Design review of a minibinder against Mini-ribonuclease 3

The target was Mini-ribonuclease 3 from Bacillota.

Target sequence: MQKEELSKDPHLLNPLVLAFLGDATYSHCVRYHLIAKGLVKPNVLHKTANQYVSAKAQANILLTLMPLFTEEEAAVVRRGRNAKSGSSAKNADIIDYRHATAFEALVGYLYLCGKEERLAEIMEQAFAIVEGVYGHE

Starting binder: QKKKHKKKKLLKKKEKRRKKLRKIFLAAFRQYKNFIRQNRHHHHGHHDKKAKKKEKILRAIFIAAIKLIRKAAKQQ

The two are predicted to dock like this:
């Protein structure tokens, strides 16, 4: 995939812009992972992928990995989590969306920084968390 | 100067805790994942009750490590 020149350093980008990219990047990694595992039926792929990409799954991934992040990574996560107003804090689904957005912001950040090995480590850990919780079938 | 010293000590304490939690997570994660990978390639369709029991134990240990990490994170 060809890389275009960025007009801003990734840590200067709005965390919602980072999450915009991170949503696509994470979804791509999930789809590749499922195909590599041998899932080839489209309806099974869609159903299984939802277990990884849902806001609840991403929030669980973030909360599990957050204490393990470096300070650089934690800063991106905090910015992504704090990007929304407090009125959405009443709803548990919105809390999950805030955490999911923070996870996606980190994914987008690492992608734009070219941190391919670190991103691969986080993907592997994320998939194991989902697979450990949901029974990996 | 007092604020600077306190901030530096807090950062060192957070880093030591992060390294400890990471070691626990990676140990449980790698045992579980390596067992699943080895058993999928060599024993697919094999009905070994010992292998299924070990998988359940390793999965439970990994889930316990996840719970420990999440509990520790609430103390931050």
């Amino acid at each position: 995939m060809q890389k275009e020149e960025l007009s801003k350093d990734p840590h200067l980008l709005n965390p919602l812009v980072l999450a915009f990219l991170g949503d696509a990047t994470y979804s791509h990694c999930v789809r590749y992972h499922l195909i590599a595992k041998g899932l080839v039926k489209p309806n099974v792929l869609h159903k299984t992928a939802n277990q990884y990409v849902s806001a609840k799954a991403q929030a669980n991934i973030l909360l599990t990995l957050m204490p393990l992040f470096t300070e650089e990574e934690a800063a991106v996560v905090r910015r992504g989590r704090n990007a929304k107003s407090g009125s959405s804090a009443k709803n548990a689904d919105i809390i999950d969306y805030r955490h999911a957005t923070a996870f996606e912001a980190l994914v987008g950040y690492l992608y734009l920084c070219g941190k391919e090995e670190r991103l691969a480590e986080i993907m592997e850990q994320a998939f194991a968390i989902v697979e450990g919780v949901y029974g990996h079938e | 100067q007092k604020k600077k010293h306190k901030k530096k000590k807090l950062l060192k304490k957070k880093e030591k805790r992060r390294k400890k939690l990471r070691k626990i997570f990676l140990a449980a994660f790698r045992q579980y994942k390596n067992f699943i990978r080895q058993n999928r390639h060599h024993h697919h369709g094999h009905h070994d009750k010992k292998a299924k029991k070990k998988e359940k134990i390793l999965r439970a240990i990994f889930i316990a490590a996840i719970k420990l990490i999440r509990k520790a994170a609430k103390q931050q």

Every structure and outcome described here came from computational prediction, and none was measured in a laboratory.

The first step was I69N, in the binder's second helix. The old isoleucine had no contacts that could be trusted, since the starting design could not be placed reliably on the target. The variant ranked better and became the running best. N69 hydrogen-bonded to the backbone of target T64 and lay against T64 and P67. An amide can pair with exposed backbone as isoleucine cannot, which may have helped fix the binder's position.

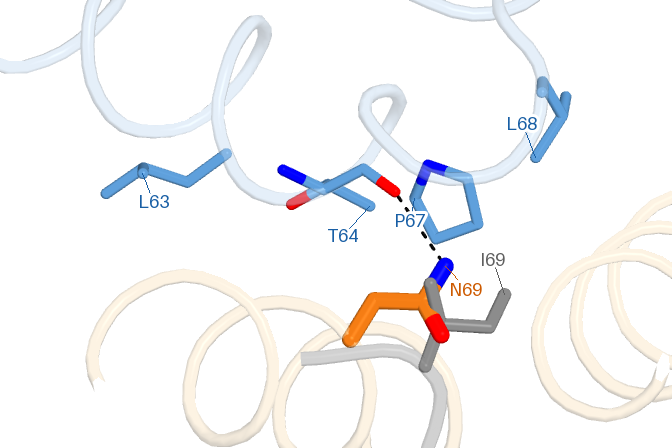
I69N near target L63, T64, P67 and L68, with the old side chain in gray, the new one in orange and target residues in blue. Each close-up shows one of several predicted models, with close polar atoms joined by dashes; some don't hold up in repeat predictions, and the text doesn't count them.

Step 2, R18Y, replaced a first-helix arginine that hydrogen-bonded to the backbone of target F69. The result was a large predicted loss, and R18 stayed. The variant had no dependable placement, perhaps because tyrosine lacks the flexible reach that brought arginine to that backbone.

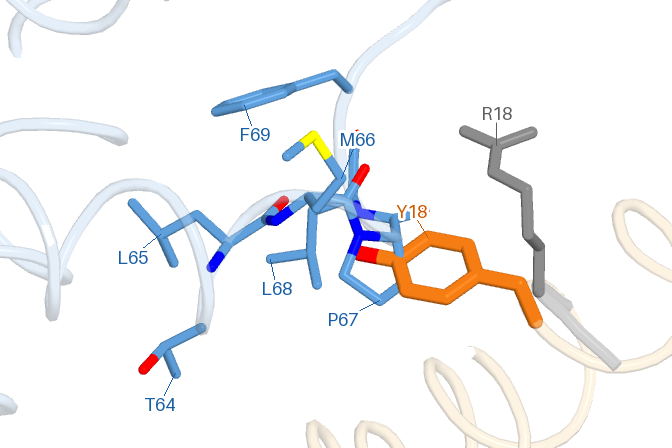
R18Y overlaid on the earlier pose, near target P67, L68 and F69.

Step 3 combined R59D, I66T and A73V in the second helix. R59 had hydrogen-bonded to the backbone of target G132, I66 had rested on T64 and I129, and A73 on L63. Predicted binding was much weaker, and the set was dropped. No clear binding mode remained. A reversed charge, a more polar side chain and added bulk could each have hurt, and their effects could not be separated.

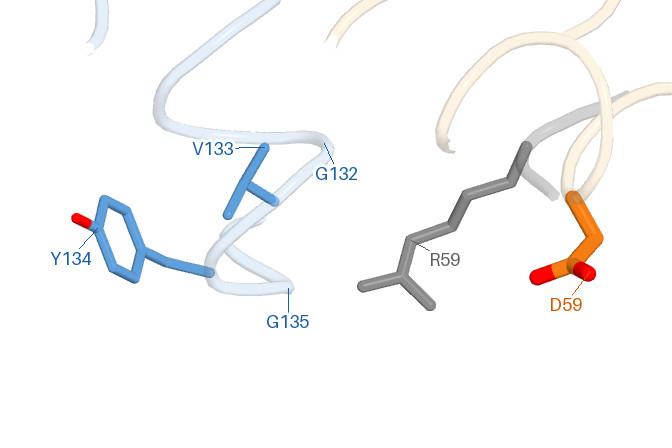
R59D overlaid on the earlier pose, near target G132, V133, Y134 and G135.

In step 4, F25R changed a first-helix ring that nestled among target T64, L65, L68 and I129. It ranked far worse and was discarded. The binder lost its defined position, probably because a charged group was a poor substitute for phenylalanine on this largely nonpolar patch.

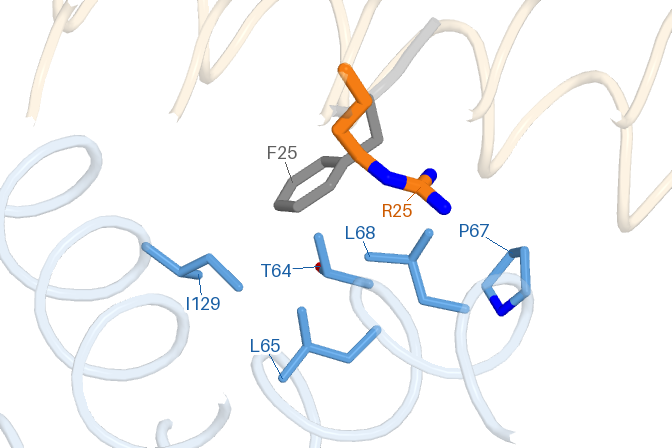
F25R near target T64, L65, L68 and I129.

Step 5 was R22Y, one turn earlier, where arginine lay across target P67 and L68. The substitution was predicted to destabilize the complex severely, so R22 was kept. No reliable contacts emerged to explain this, though a rigid ring may fit less readily there than a flexible chain.

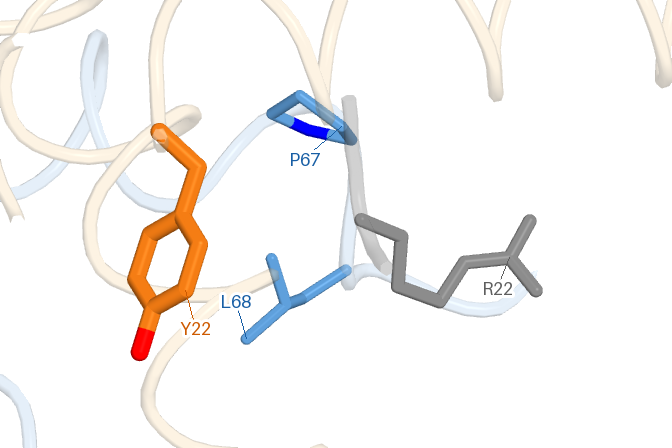
R22Y overlaid on the earlier pose, near target P67 and L68.

Step 6, I63N, altered a second-helix isoleucine that only grazed target G132. This brought a large predicted gain and gave the new running best. Binder N63 hydrogen-bonded to the G132 backbone, while R18 lost its bond to target F69. Glycine offers little to pack against but leaves its backbone accessible, which probably suited a small polar partner.

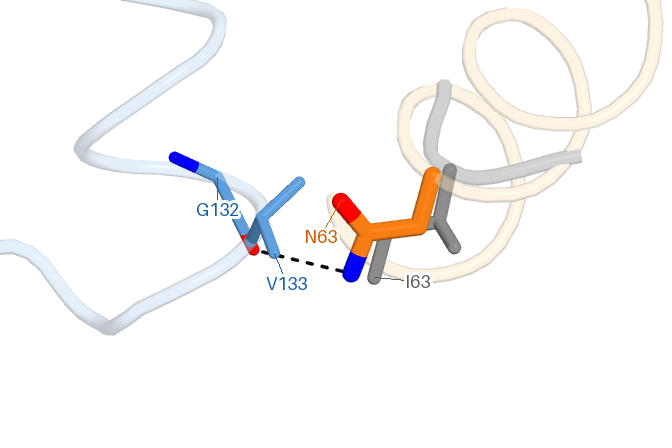
I63N near target G132 and V133.

In step 7, H43R changed a histidine in the binder's connecting loop that made no lasting contact with the target. The ranking was essentially unchanged, and the substitution was not adopted here. R43 also stayed clear of the target. Binder R37 lost its salt bridge with target E124, at no evident net cost.

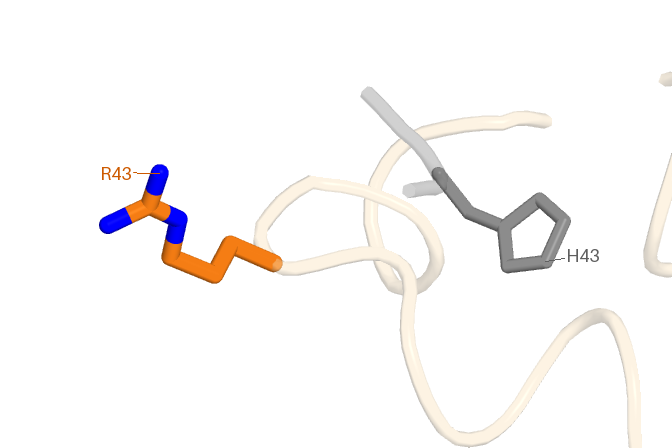
H43R, with the old binder overlaid on the new pose and no target residue close enough to draw.

Step 8 was R70G. This second-helix arginine hydrogen-bonded to target N60 and leaned on N60, L63 and T64. Predicted binding weakened sharply, and R70 remained. The variant could not be positioned with confidence. Glycine removes the whole side chain and tends to loosen helices, and either effect could have been responsible.

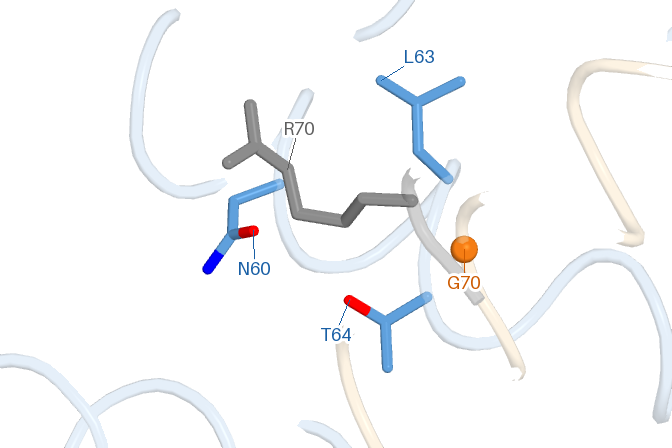
R70G overlaid on the earlier pose, near target N60, L63 and T64.

Step 9, I66K, changed the isoleucine resting on target T64 and I129. It ranked far worse and was set aside, with no settled arrangement on the target. I66 shared those partners with binder F25, so lysine probably brought charge into the same nonpolar core. The earlier I66T result was consistent with a need for nonpolar packing, although that substitution had not been tested alone.

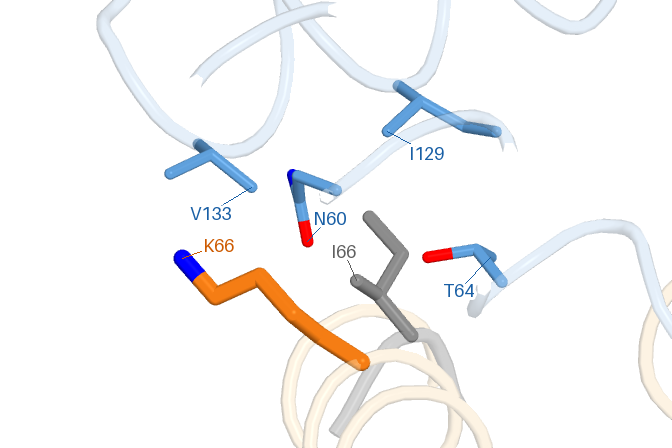
I66K overlaid on the earlier pose, near target N60, T64, I129 and V133.

Step 10 brought together I36R in the first helix, H43R in the loop and E55L in the second helix. Neither I36 nor H43 had a persistent target contact, and E55 just brushed target H136. The set was predicted to improve binding, and all three substitutions entered the running best.

R36 formed a salt bridge with target E131 and a hydrogen bond to the E137 backbone, despite sitting near the like charge of target K37. L55 lay against E137, and R43 still made no regular contact. Binder Y32 now met target G132 and R59 bonded to the V133 backbone, while binder R37 lost its salt bridge with E124. Adding a positive charge and removing a negative one plausibly suited these target glutamates. H43R had been neutral alone, which pointed to the other two substitutions without distinguishing between them.

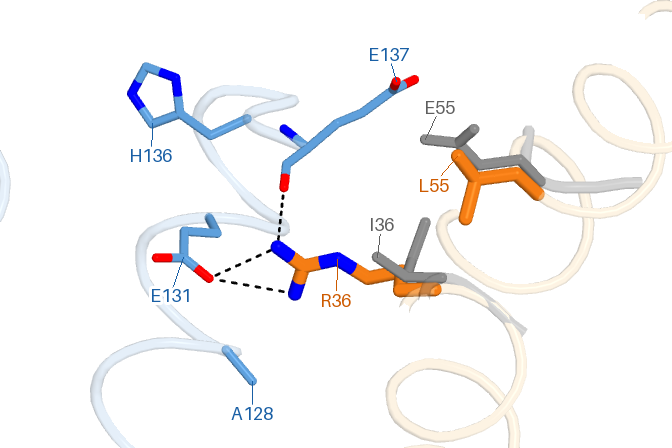
I36R and E55L near target A128, E131, H136 and E137.

Step 11 was F25M, at the ring contacting target T64, L65, L68 and I129. A large predicted loss followed, and F25 was retained. Methionine reached only T64 and L68. Binder F29 picked up L65, L68 and I129 but left E124, and binder R18 and L21 no longer packed against P67. The interface seemed to rearrange around the space the ring had left. Together with F25R, this suggested that the site needed phenylalanine's size and shape as well as its nonpolar character.

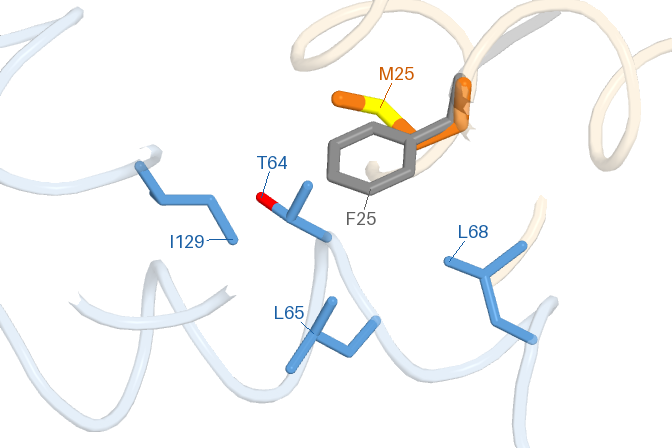
F25M near target T64, L65, L68 and I129.

In step 12, R70Q replaced the arginine that hydrogen-bonded to target N60 and lay along N60 and L63. Predicted binding held about level, and the running best kept R70. Glutamine hydrogen-bonded to the N60 backbone and to T64 while packing against L63 and T64, and binder K74 gained contact with L63. Set beside R70G, this implied that the charge was dispensable if a helix-compatible polar side chain took over.

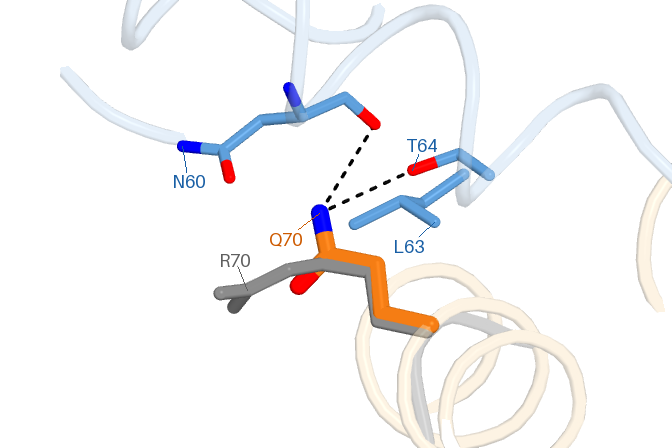
R70Q near target N60, L63 and T64.

Step 13 combined R18E, R36H and A73L. R18 had packed against target P67 and bonded to its backbone, R36 had engaged E131 and E137 near K37, and A73 had touched L63. The combination ranked far worse and was not carried forward. It yielded no trustworthy structure of the complex. Losing either arginine or crowding L63 with leucine might have mattered, but none could be singled out.

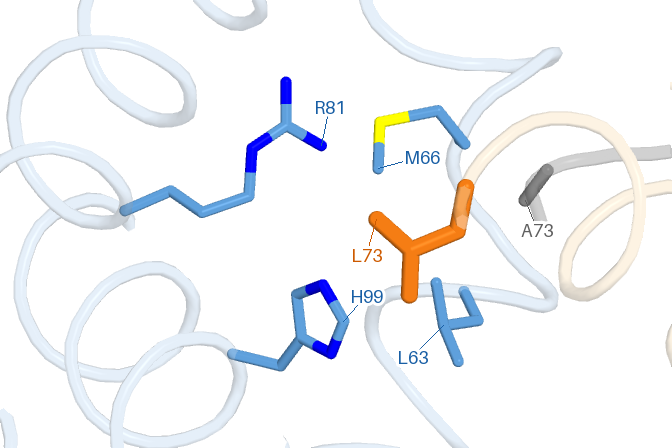
A73L overlaid on the earlier pose, near target L63, M66, R81 and H99.

Step 14, N69P, replaced the asparagine that bonded to the target T64 backbone and touched T64 and P67. It was predicted to impair binding greatly, so N69 stayed. The binder's position again became uncertain. Like the original isoleucine, proline cannot donate that hydrogen bond, and it may also have distorted the helix.

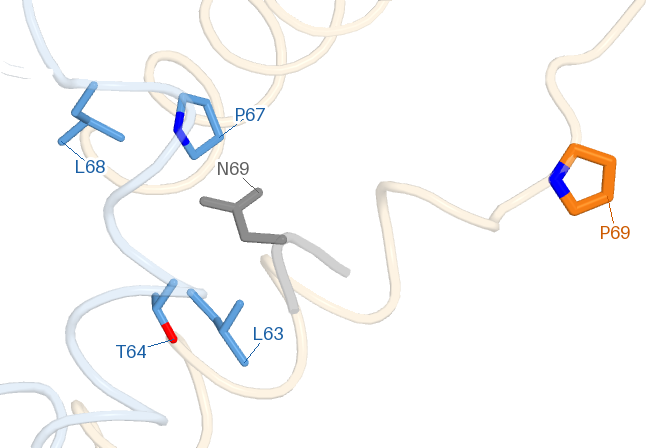
N69P overlaid on the earlier pose, near target L63, T64, P67 and L68.

Step 15 grouped F29Y and Y32F in the first helix with R40Q in the loop. F29 had covered target E124, Q125 and A128, Y32 had rested on G132, and R40 had skimmed K37. The ranking hardly moved, and the set was not kept. Y29 hydrogen-bonded to E124 and still packed against Q125 and A128, F32 stayed on G132, and Q40 had no consistent partner. Binder R37 regained its E124 salt bridge, K74 met target L63, and R36 was no longer close to target K37. These additions brought no net benefit, and the contacts did not show why.

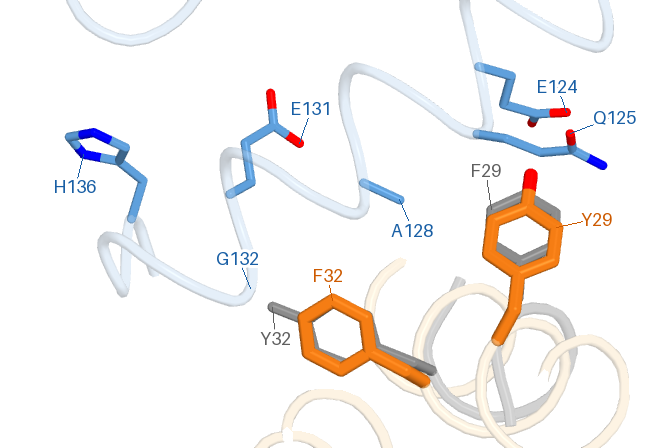
F29Y and Y32F near target E124, Q125, A128 and G132.

Step 16 tested Y32F alone, at the tyrosine lying on target G132. Predicted binding was much the same, and Y32 was retained. Phenylalanine made the same contact, suggesting that the hydroxyl contributed little.

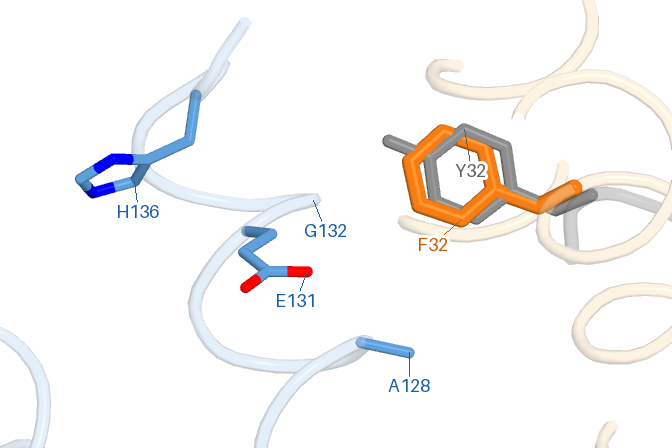
Y32F near target A128, E131, G132 and H136.

In step 17, F29I replaced the ring spread over target E124, Q125 and A128. The outcome was a large predicted loss, leaving F29 in place. No convincing binding mode was found. Since tyrosine had been tolerated within step 15, this stretch of target helix probably favored a broad aromatic face that branched isoleucine could not supply.

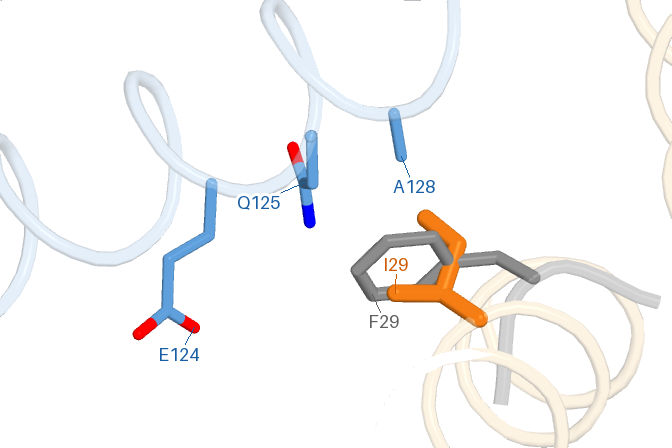
F29I near target E124, Q125 and A128.

Step 18, K33H, changed a first-helix lysine that lay against target E124 and formed a salt bridge with it. The variant ranked about the same and was not adopted. Histidine made only glancing contact with E124, so the salt bridge apparently added little, perhaps because it competed with surrounding water.

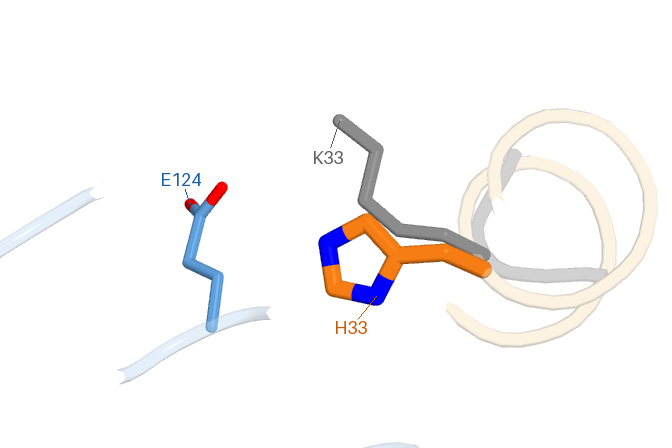
K33H near target E124.

The best design overall came from step 10 and carried I36R, H43R, E55L, I63N and I69N. It ranked far better than the start and had a confidently predicted interface.

Final binder: QKKKHKKKKLLKKKEKRRKKLRKIFLAAFRQYKNFRRQNRHHRHGHHDKKAKKKLKILRAIFNAAIKLNRKAAKQQ

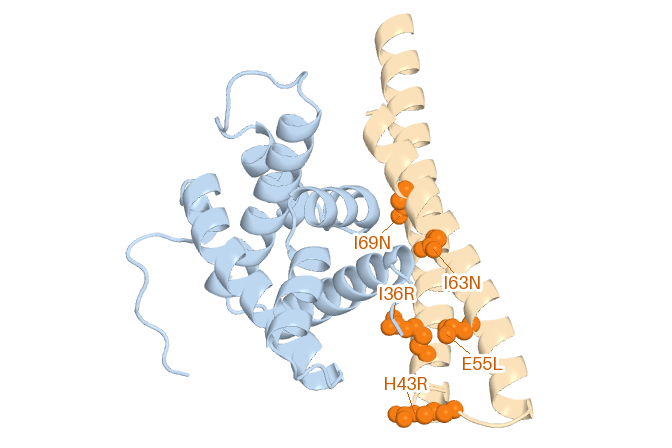
The whole final complex, with the target in pale blue, the binder in pale orange and side chains that differ from the start as orange spheres.

For this target, the predictions favored a nonpolar core with backbone hydrogen bonds around it. The core used binder F25 on target T64, L65, L68 and I129, binder I66 on T64 and I129, and an aromatic ring at binder position 29 over target E124, Q125 and A128. Asparagines at binder positions 63 and 69 suited the backbones of target G132 and T64, respectively. Arginine was preferred to tyrosine at binder positions 18 and 22, beside target P67. Binder R36 and L55 were favored as part of a set, facing target E131 and E137.

There was more latitude at binder position 70, which accepted arginine or glutamine, at position 32, which accepted tyrosine or phenylalanine, and at positions 33 and 43. The predictions argued against charge at binder positions 25 and 66, loss of the ring at 25 or 29, and proline at 69 or glycine at 70. Changes to binder R59 and A73 ranked poorly only in combinations, so their individual requirements remained open.